# A nanobody against a bacterial DUF4258 domain-containing protein

The starting design was a 117-residue nanobody that sat across helices and loops of its target, a bacterial DUF4258 domain-containing protein. Its third binding loop, CDR3, paired with a stretch of target backbone, while the CDR1 and CDR2 regions gathered around a neighbouring target loop.

Target sequence: MGRRRIARLVKAGEYQMTRHAYDQMIARDIFIRQVEDAVVNGRVAGRWAERDGEKLAIIGERFNGDFIKVVVKDSEIPKVITVCYPYEEID

Starting nanobody: QLQLVESGGGLVQAGGSLRLSCTASGSAGEMGWFRQGPGKEREFVAVISVSSGSTYYVDSVKGRFTISRDNAKNTLYLQMNSLKSEDTAVYYCAAGQVVGELFRRYWGKGTRVTVSS

Predicted complex (target, then binder):
Amino acid sequence: MGRRRIARLVKAGEYQMTRHAYDQMIARDIFIRQVEDAVVNGRVAGRWAERDGEKLAIIGERFNGDFIKVVVKDSEIPKVITVCYPYEEID
Amino acid sequence: QLQLVESGGGLVQAGGSLRLSCTASGSAGEMGWFRQGPGKEREFVAVISVSSGSTYYVDSVKGRFTISRDNAKNTLYLQMNSLKSEDTAVYYCAAGQVVGELFRRYWGKGTRVTVSS
Repeated sequence: MGRRRIARLVKAGEYQMTRHAYDQMIARDIFIRQVEDAVVNGRVAGRWAERDGEKLAIIGERFNGDFIKVVVKDSEIPKVITVCYPYEEID
Repeated sequence: QLQLVESGGGLVQAGGSLRLSCTASGSAGEMGWFRQGPGKEREFVAVISVSSGSTYYVDSVKGRFTISRDNAKNTLYLQMNSLKSEDTAVYYCAAGQVVGELFRRYWGKGTRVTVSS
């Protein structure tokens, strides 16, 4: 499993997003298109080992030099679980 | 299920204007427009945040297209001015909604816009 697999599946629309991540996205005026672009084109800034796979923190540019942080669980169907700014703690 | 119904497409001369509408059956956090030209993949056009009103456009339509929303009617609009032949496409309304614990994106059936020279 890995970063390239997640990017391919997200680009194909084969992923899930939690209610929490969606609410974070809305609160910050981050669009779903920007989340997808960040996962596909962004840079991995962190990893955490989990029982069922890892979580990856990916930093990508949304536009105009602004950056966002997206946390994706590396499961059979990738799951976006966090959307925030790079300076924010991951909840 | 969130349902999206587009209207307002048609035939228009280059340089002309057209206004598209999309009515949603329920609430969404963001709504937007995509388009698919002949022999092309579906491409992003514009998006609006329902809560803040913030907008974002693809570069090729900036200054010519305006996305807006009537919150009371759950209706999304796309005002298209200074139309070019390159704008010929089927225009799709898109919206996102949380169902249970997961986010889902929904699409309308599309409305055809033809720009003649």

Residues are numbered sequentially along each chain, not by an antibody scheme. Every structure and binding outcome here was computed, and none was measured. Each candidate made one change to the parent sequence, the best design up to that point.

## The surface around target Tyr22

The first candidate carried F103Y. Binder Phe103, in CDR3, lay against target Met17, Tyr22 and Ile32 and shared a backbone hydrogen bond with Met17. According to the structural model, the change increased binding, and it entered the parent sequence. Tyrosine kept the same contacts, so they did not explain the benefit of its hydroxyl.

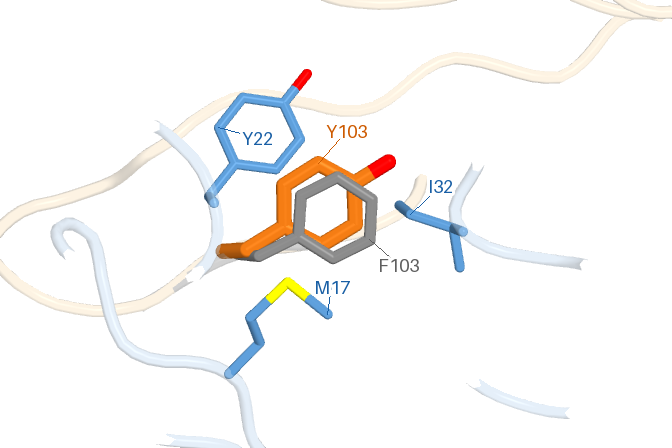
F103Y beside target Met17, Tyr22 and Ile32, with the old side chain in gray, the new one in orange and target residues in blue. Only one of the repeated predictions is pictured each time, with dashes for its possible hydrogen bonds; the description keeps to bonds found in a majority of the models.

G29P replaced a CDR1 glycine whose backbone hydrogen-bonded to target Tyr22. Introduced into the binder, it lowered the predicted affinity and was set aside. Proline rested against Tyr22 without the bond, perhaps because its ring restricts the backbone and leaves no amide hydrogen.

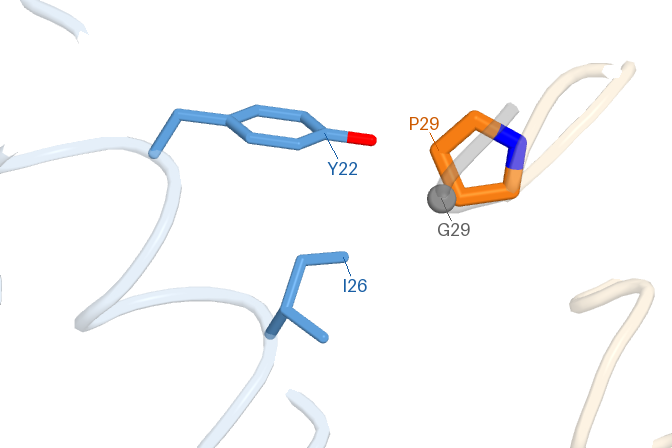
G29P with target Tyr22 and Ile26.

## The target's Asp29–Phe31 loop and its surroundings

S54N altered a CDR2 serine that hydrogen-bonded to target Asp29. The candidate was predicted to be about equivalent to the parent sequence, which was retained. Asparagine kept the bond and added some packing against Asp29, suggesting that either small polar side chain could serve.

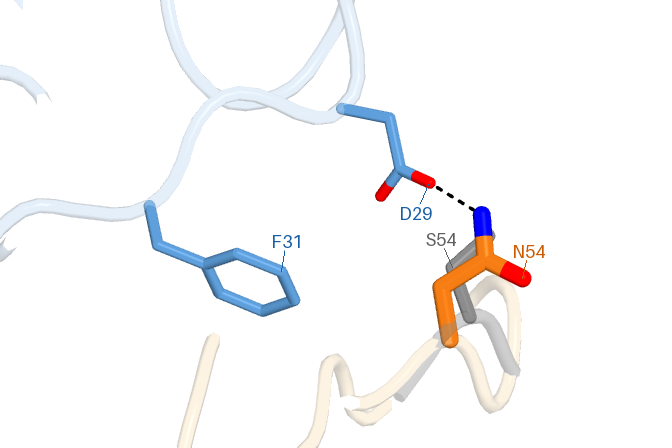
S54N with target Asp29 and Phe31.

E30N shortened and neutralised binder Glu30, which touched target Phe31 and Ile32 and hydrogen-bonded to the Ile32 backbone. The change was expected to weaken the complex greatly and was dropped. The binder could no longer be placed reliably. Asparagine may have lacked the reach or charge to engage that backbone.

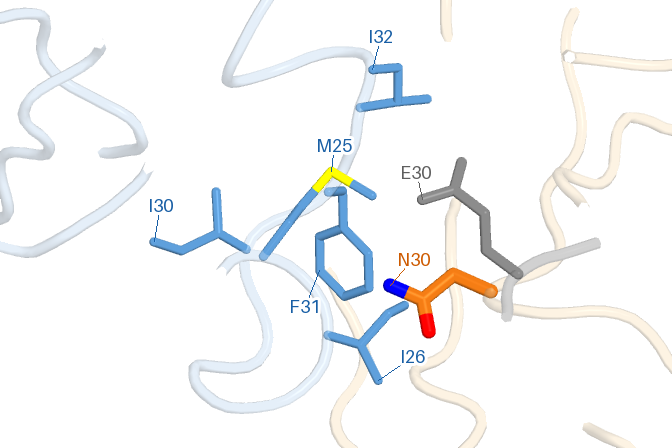
E30N with target Ile30, Phe31 and Ile32.

S49K put a long, positive side chain in place of binder Ser49, which in the parent sequence hydrogen-bonded to target Asp29 and touched Phe31. Carrying it, the binder was predicted to attach less firmly, so serine stayed. Lysine lay along target Asp29, Ile30 and Phe31 and bonded to the Ile30 backbone, while binder Gly29 lost its bond to target Tyr22. No salt bridge formed, so the charge may have been poorly compensated.

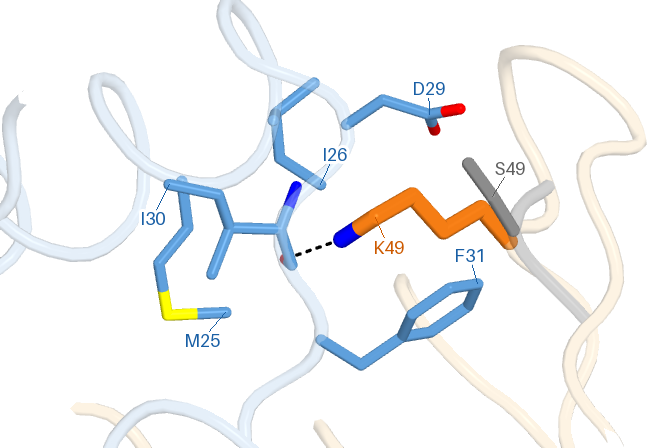
S49K with target Asp29, Ile30 and Phe31.

E101D shortened CDR3 residue Glu101, whose backbone paired with that of target Arg19. In the model, binding was essentially unaffected, and the change was not adopted. Aspartate kept the same bond, which presumably depended little on side-chain length.

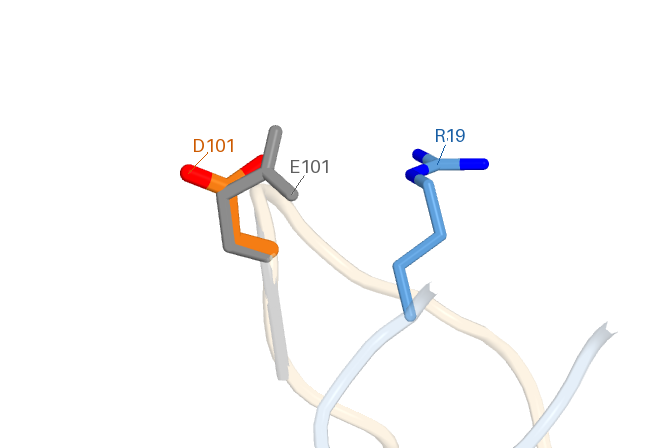
E101D with target Arg19.

S52N enlarged the other CDR2 serine that hydrogen-bonded to target Asp29. The computed affinity was compromised, and serine was retained. Asparagine found no lasting partner on the target, and target Phe31 gained contact with binder Ser54 while losing it with binder Glu30. The bond from position 52 probably required serine's compact geometry.

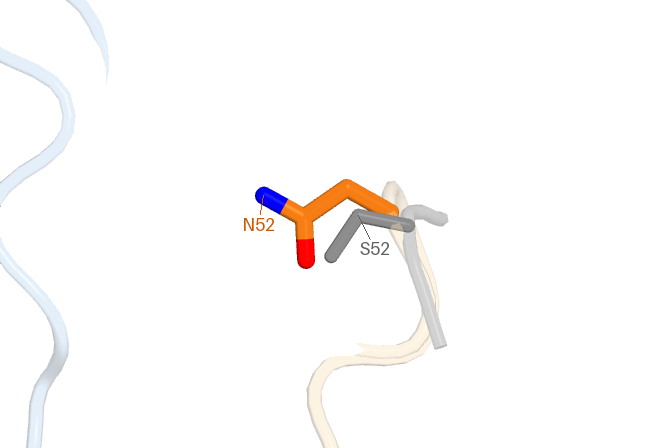
S52N, with the old binder laid onto the new pose and no target residue close enough to draw.

R105G removed the side chain of binder Arg105, which leaned on target Ile32 and formed a salt bridge with helical Glu36. Against the parent sequence, the candidate was predicted to be far worse and was discarded. No dependable binding arrangement emerged. Loss of the charge pair was a likely cause, although glycine may also have loosened CDR3.

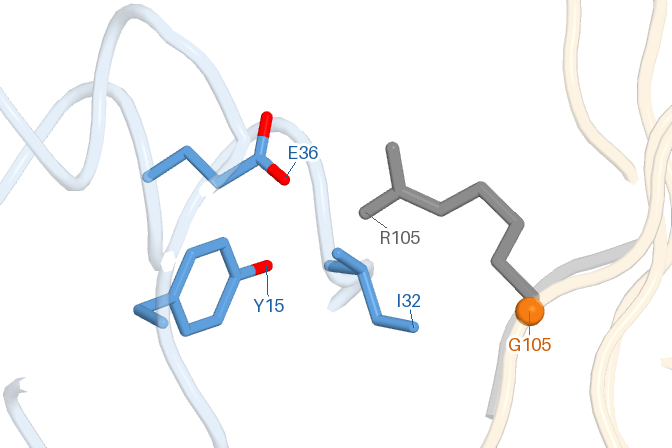
R105G with target Tyr15, Ile32 and Glu36.

S49T added a methyl group to binder Ser49, beside its target partners Asp29 and Phe31. This was expected to weaken the complex and was not kept. Threonine touched target Ile26 instead, while binder Glu30 and Leu102 lost their packing against target Phe31 and Gln16, respectively. Branching near the backbone may have turned the hydroxyl away from Asp29.

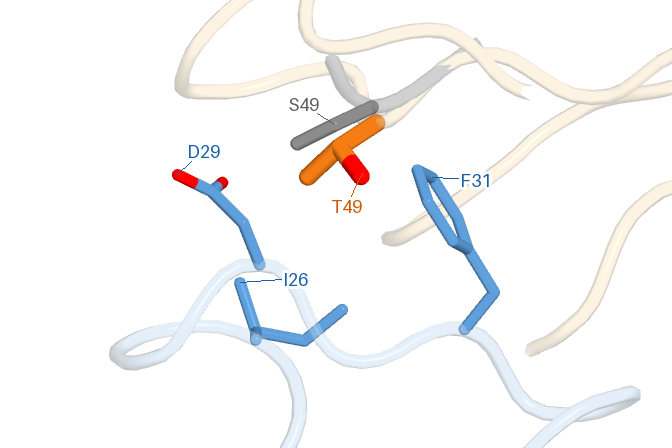
S49T with target Ile26, Asp29 and Phe31.

S49R exchanged the same serine, still bonded to target Asp29 and touching Phe31, for arginine. With it, the binder was predicted to attach more firmly, and the change joined F103Y in the parent sequence. Arginine contacted target Ile26, Asp29 and Phe31, formed a salt bridge with Asp29 and bonded to the Ile30 backbone. Binder Tyr56 also reached target Gln34, although binder Gly29 and Ser52 lost their hydrogen bonds. The broad guanidinium group could apparently engage acid and backbone together, as lysine had not.

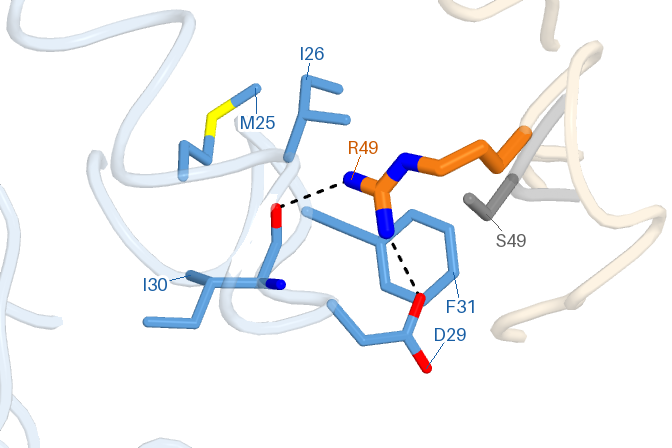
S49R with target Ile26, Asp29, Ile30 and Phe31.

E30R reversed the charge of binder Glu30, which sat against target Phe31 and Ile32 and bonded to the latter's backbone. The model indicated a large decrease in binding, so glutamate remained. As with asparagine, the binder's placement became uncertain. A carboxylate can accept a hydrogen bond from a backbone amide, a role that arginine's side chain was unlikely to fill.

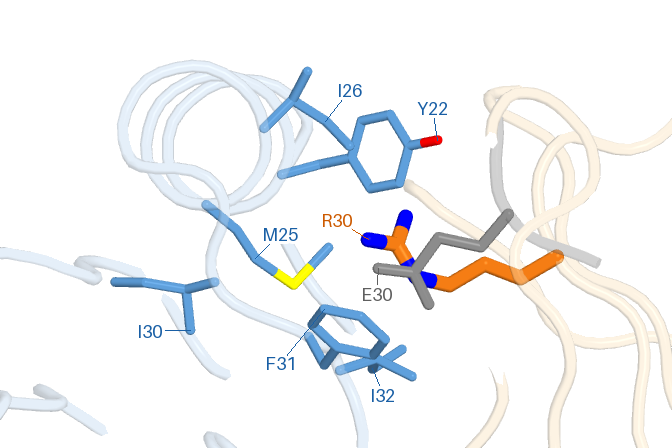
E30R with target Tyr22, Phe31 and Ile32.

R49L substituted a nonpolar side chain for binder Arg49, which engaged target Ile26, Asp29, Phe31 and the Ile30 backbone. The predicted affinity fell, and arginine stayed. Leucine touched Asp29 and Phe31 without polar bonds. Binder Gly29 and Ser52 regained their hydrogen bonds, but binder Glu30 parted from target Phe31 and binder Tyr56 from target Gln34. Packing alone seemed insufficient here.

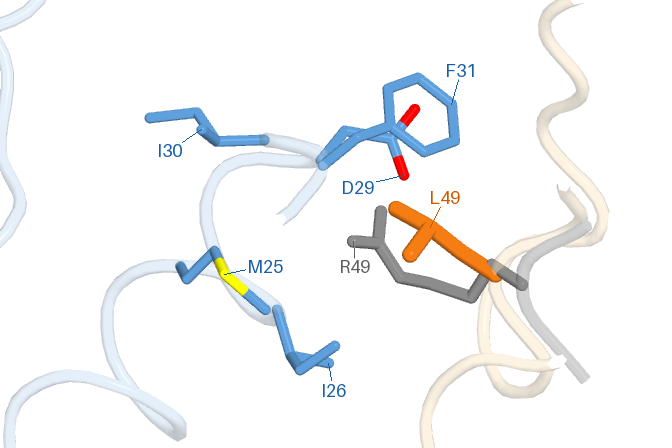
R49L with target Ile26, Asp29, Ile30 and Phe31.

R105I placed a branched hydrocarbon where binder Arg105 paired with target Glu36. Relative to the parent sequence, predicted binding was far worse, and the change was rejected. Isoleucine made no persistent target contact. Binder Tyr56 gained target Phe63, while binder Arg49 lost its packing against target Asp29. Together with the glycine result, this pointed to the salt bridge as the main contribution of position 105.

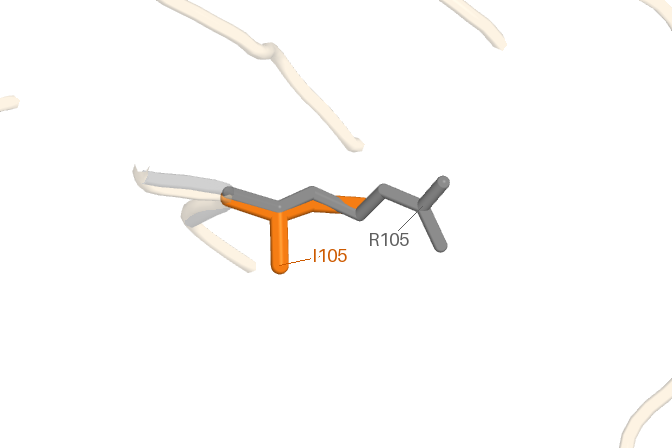
R105I, with the old binder laid onto the new pose and no target residue near enough to show.

Y56S removed the ring of binder Tyr56, which then lay against target Phe31, Arg33 and Gln34. A weaker complex was expected, and tyrosine was kept. Serine reached only Phe31. At target Asp29, binder Ser52 recovered its bond and binder Arg49 lost its packing. The small side chain probably left too much of this surface uncovered.

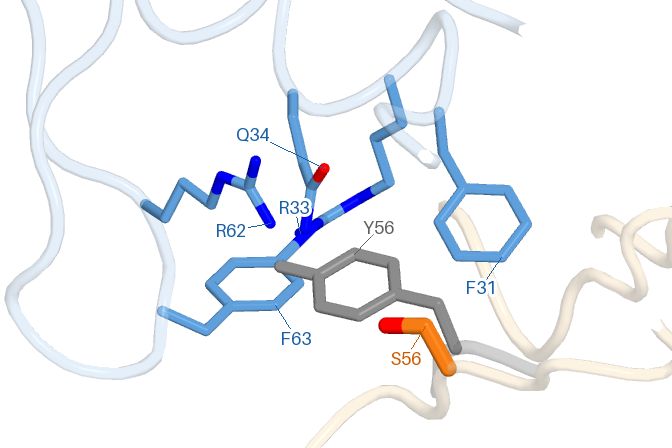
Y56S with target Phe31, Arg33, Gln34 and Phe63.

R49Y introduced a rigid ring where binder Arg49 touched target Ile26 and Phe31 and bonded to Asp29 and the Ile30 backbone. This binder was predicted to hold less firmly and was not carried forward. Tyrosine touched Phe31 and bonded to the backbone of target Ile32 and Arg33, and the nanobody shifted. Its framework met target Arg8, Ala12 and Gly13, but binder Glu30 and Val47 left target Phe31, and Glu30 lost its hydrogen bond. The new contacts apparently did not repay those losses.

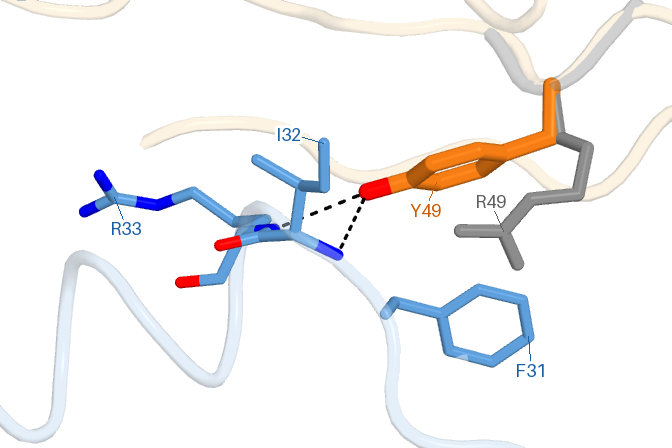
R49Y with target Phe31, Ile32 and Arg33, the old binder laid onto the new pose.

## CDR3 along target Tyr15 to Tyr22

V98L lengthened binder Val98, which rested on target Arg19 and Tyr22. According to the model, binding increased, and the change was added to the parent sequence. Leucine kept both partners, while binder Glu101 moved its backbone bond from target Arg19 to Met17 and packed there. Binder Ser52 regained target Asp29, though binder Arg49 and Tyr56 lost packing against target Asp29 and Gln34, respectively. The longer side chain may have seated CDR3 more favourably.

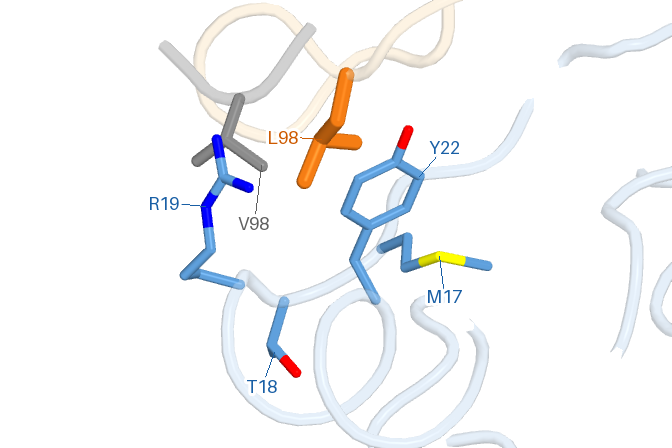
V98L with target Met17, Thr18, Arg19 and Tyr22.

E101M removed the charge of binder Glu101, which now touched target Met17 and Thr18, bonded to the Met17 backbone and formed a salt bridge with Lys79. The computed affinity improved, and this candidate became the parent sequence. Methionine preserved the backbone bond and lay against target Gln16, Thr18 and Lys79. Its flexible, nonpolar chain plausibly gained more from packing than glutamate had from the charge pair.

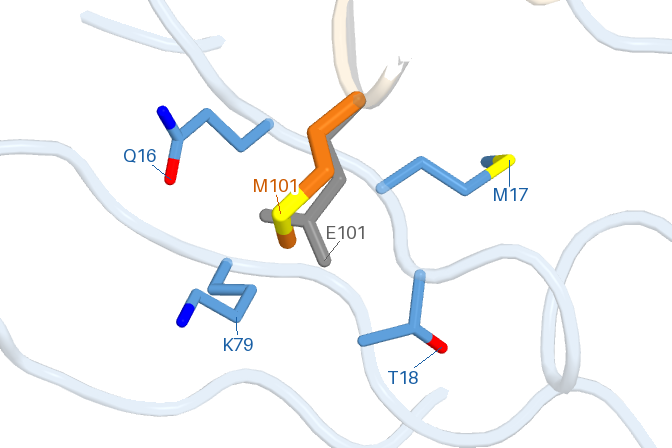
E101M with target Gln16, Met17, Thr18 and Lys79.

Y103M replaced the ring of binder Tyr103, then resting on target Tyr22 and Ile32. Compared with the parent sequence, the candidate was predicted to be far worse, and tyrosine stayed. Methionine contacted target Tyr15, Met17 and Ile32 and made a backbone bond with Tyr15, but lost Tyr22. Binder Arg49 gained a salt bridge to target Asp29, and binder Tyr56 a bond to the target Arg62 backbone. Meanwhile, binder Ser52 and Ser54 each lost an interaction with Asp29, and binder Leu98 left target Arg19. An aromatic ring against Tyr22 probably helped position the loop.

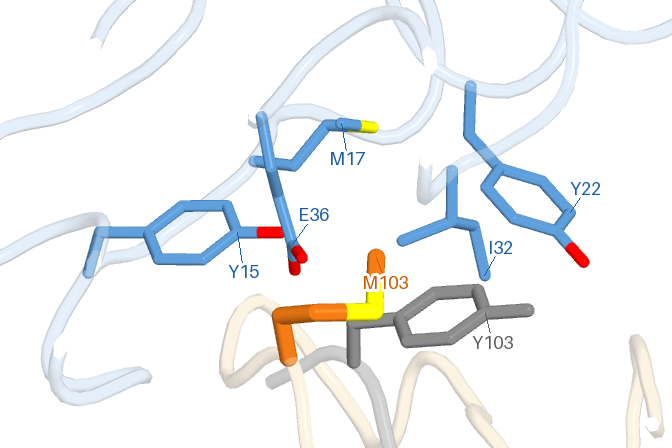
Y103M with target Tyr15, Met17, Tyr22 and Ile32.

## The interface as a whole

The best design combined F103Y, S49R, V98L and E101M. It was predicted to bind far better than the starting nanobody, with a confidently modelled interface.

Final nanobody: QLQLVESGGGLVQAGGSLRLSCTASGSAGEMGWFRQGPGKEREFVAVIRVSSGSTYYVDSVKGRFTISRDNAKNTLYLQMNSLKSEDTAVYYCAAGQLVGMLYRRYWGKGTRVTVSS

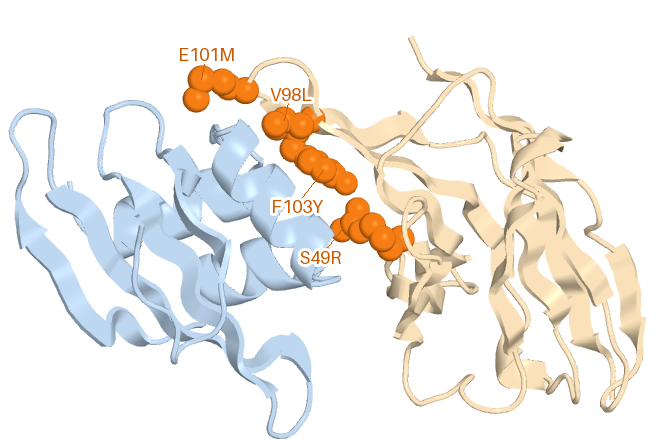
The final complex, with the target in pale blue, the binder in pale orange and the side chains that differ from the start as orange spheres.

The predictions favoured three binder anchors: glutamate at 30 for the backbone of target Ile32, arginine at 105 for target Glu36, and an aromatic ring at 103, preferably tyrosine, against target Tyr22 and Ile32. Giving up any of these brought the largest predicted losses.

Around the target's Asp29–Phe31 loop, they favoured a binder with serine at 52, serine or asparagine at 54, tyrosine at 56 and arginine at 49. In the final model that arginine held target Ile26, Phe31 and the Ile30 backbone, although its salt bridge did not persist. In CDR3, they favoured nonpolar leucine at 98 and methionine at 101, with backbone pairing intact. They argued against proline at binder position 29, asparagine at 52, serine at 56, and lysine, threonine, leucine or tyrosine at 49, where neither charge nor bulk alone appeared to suffice.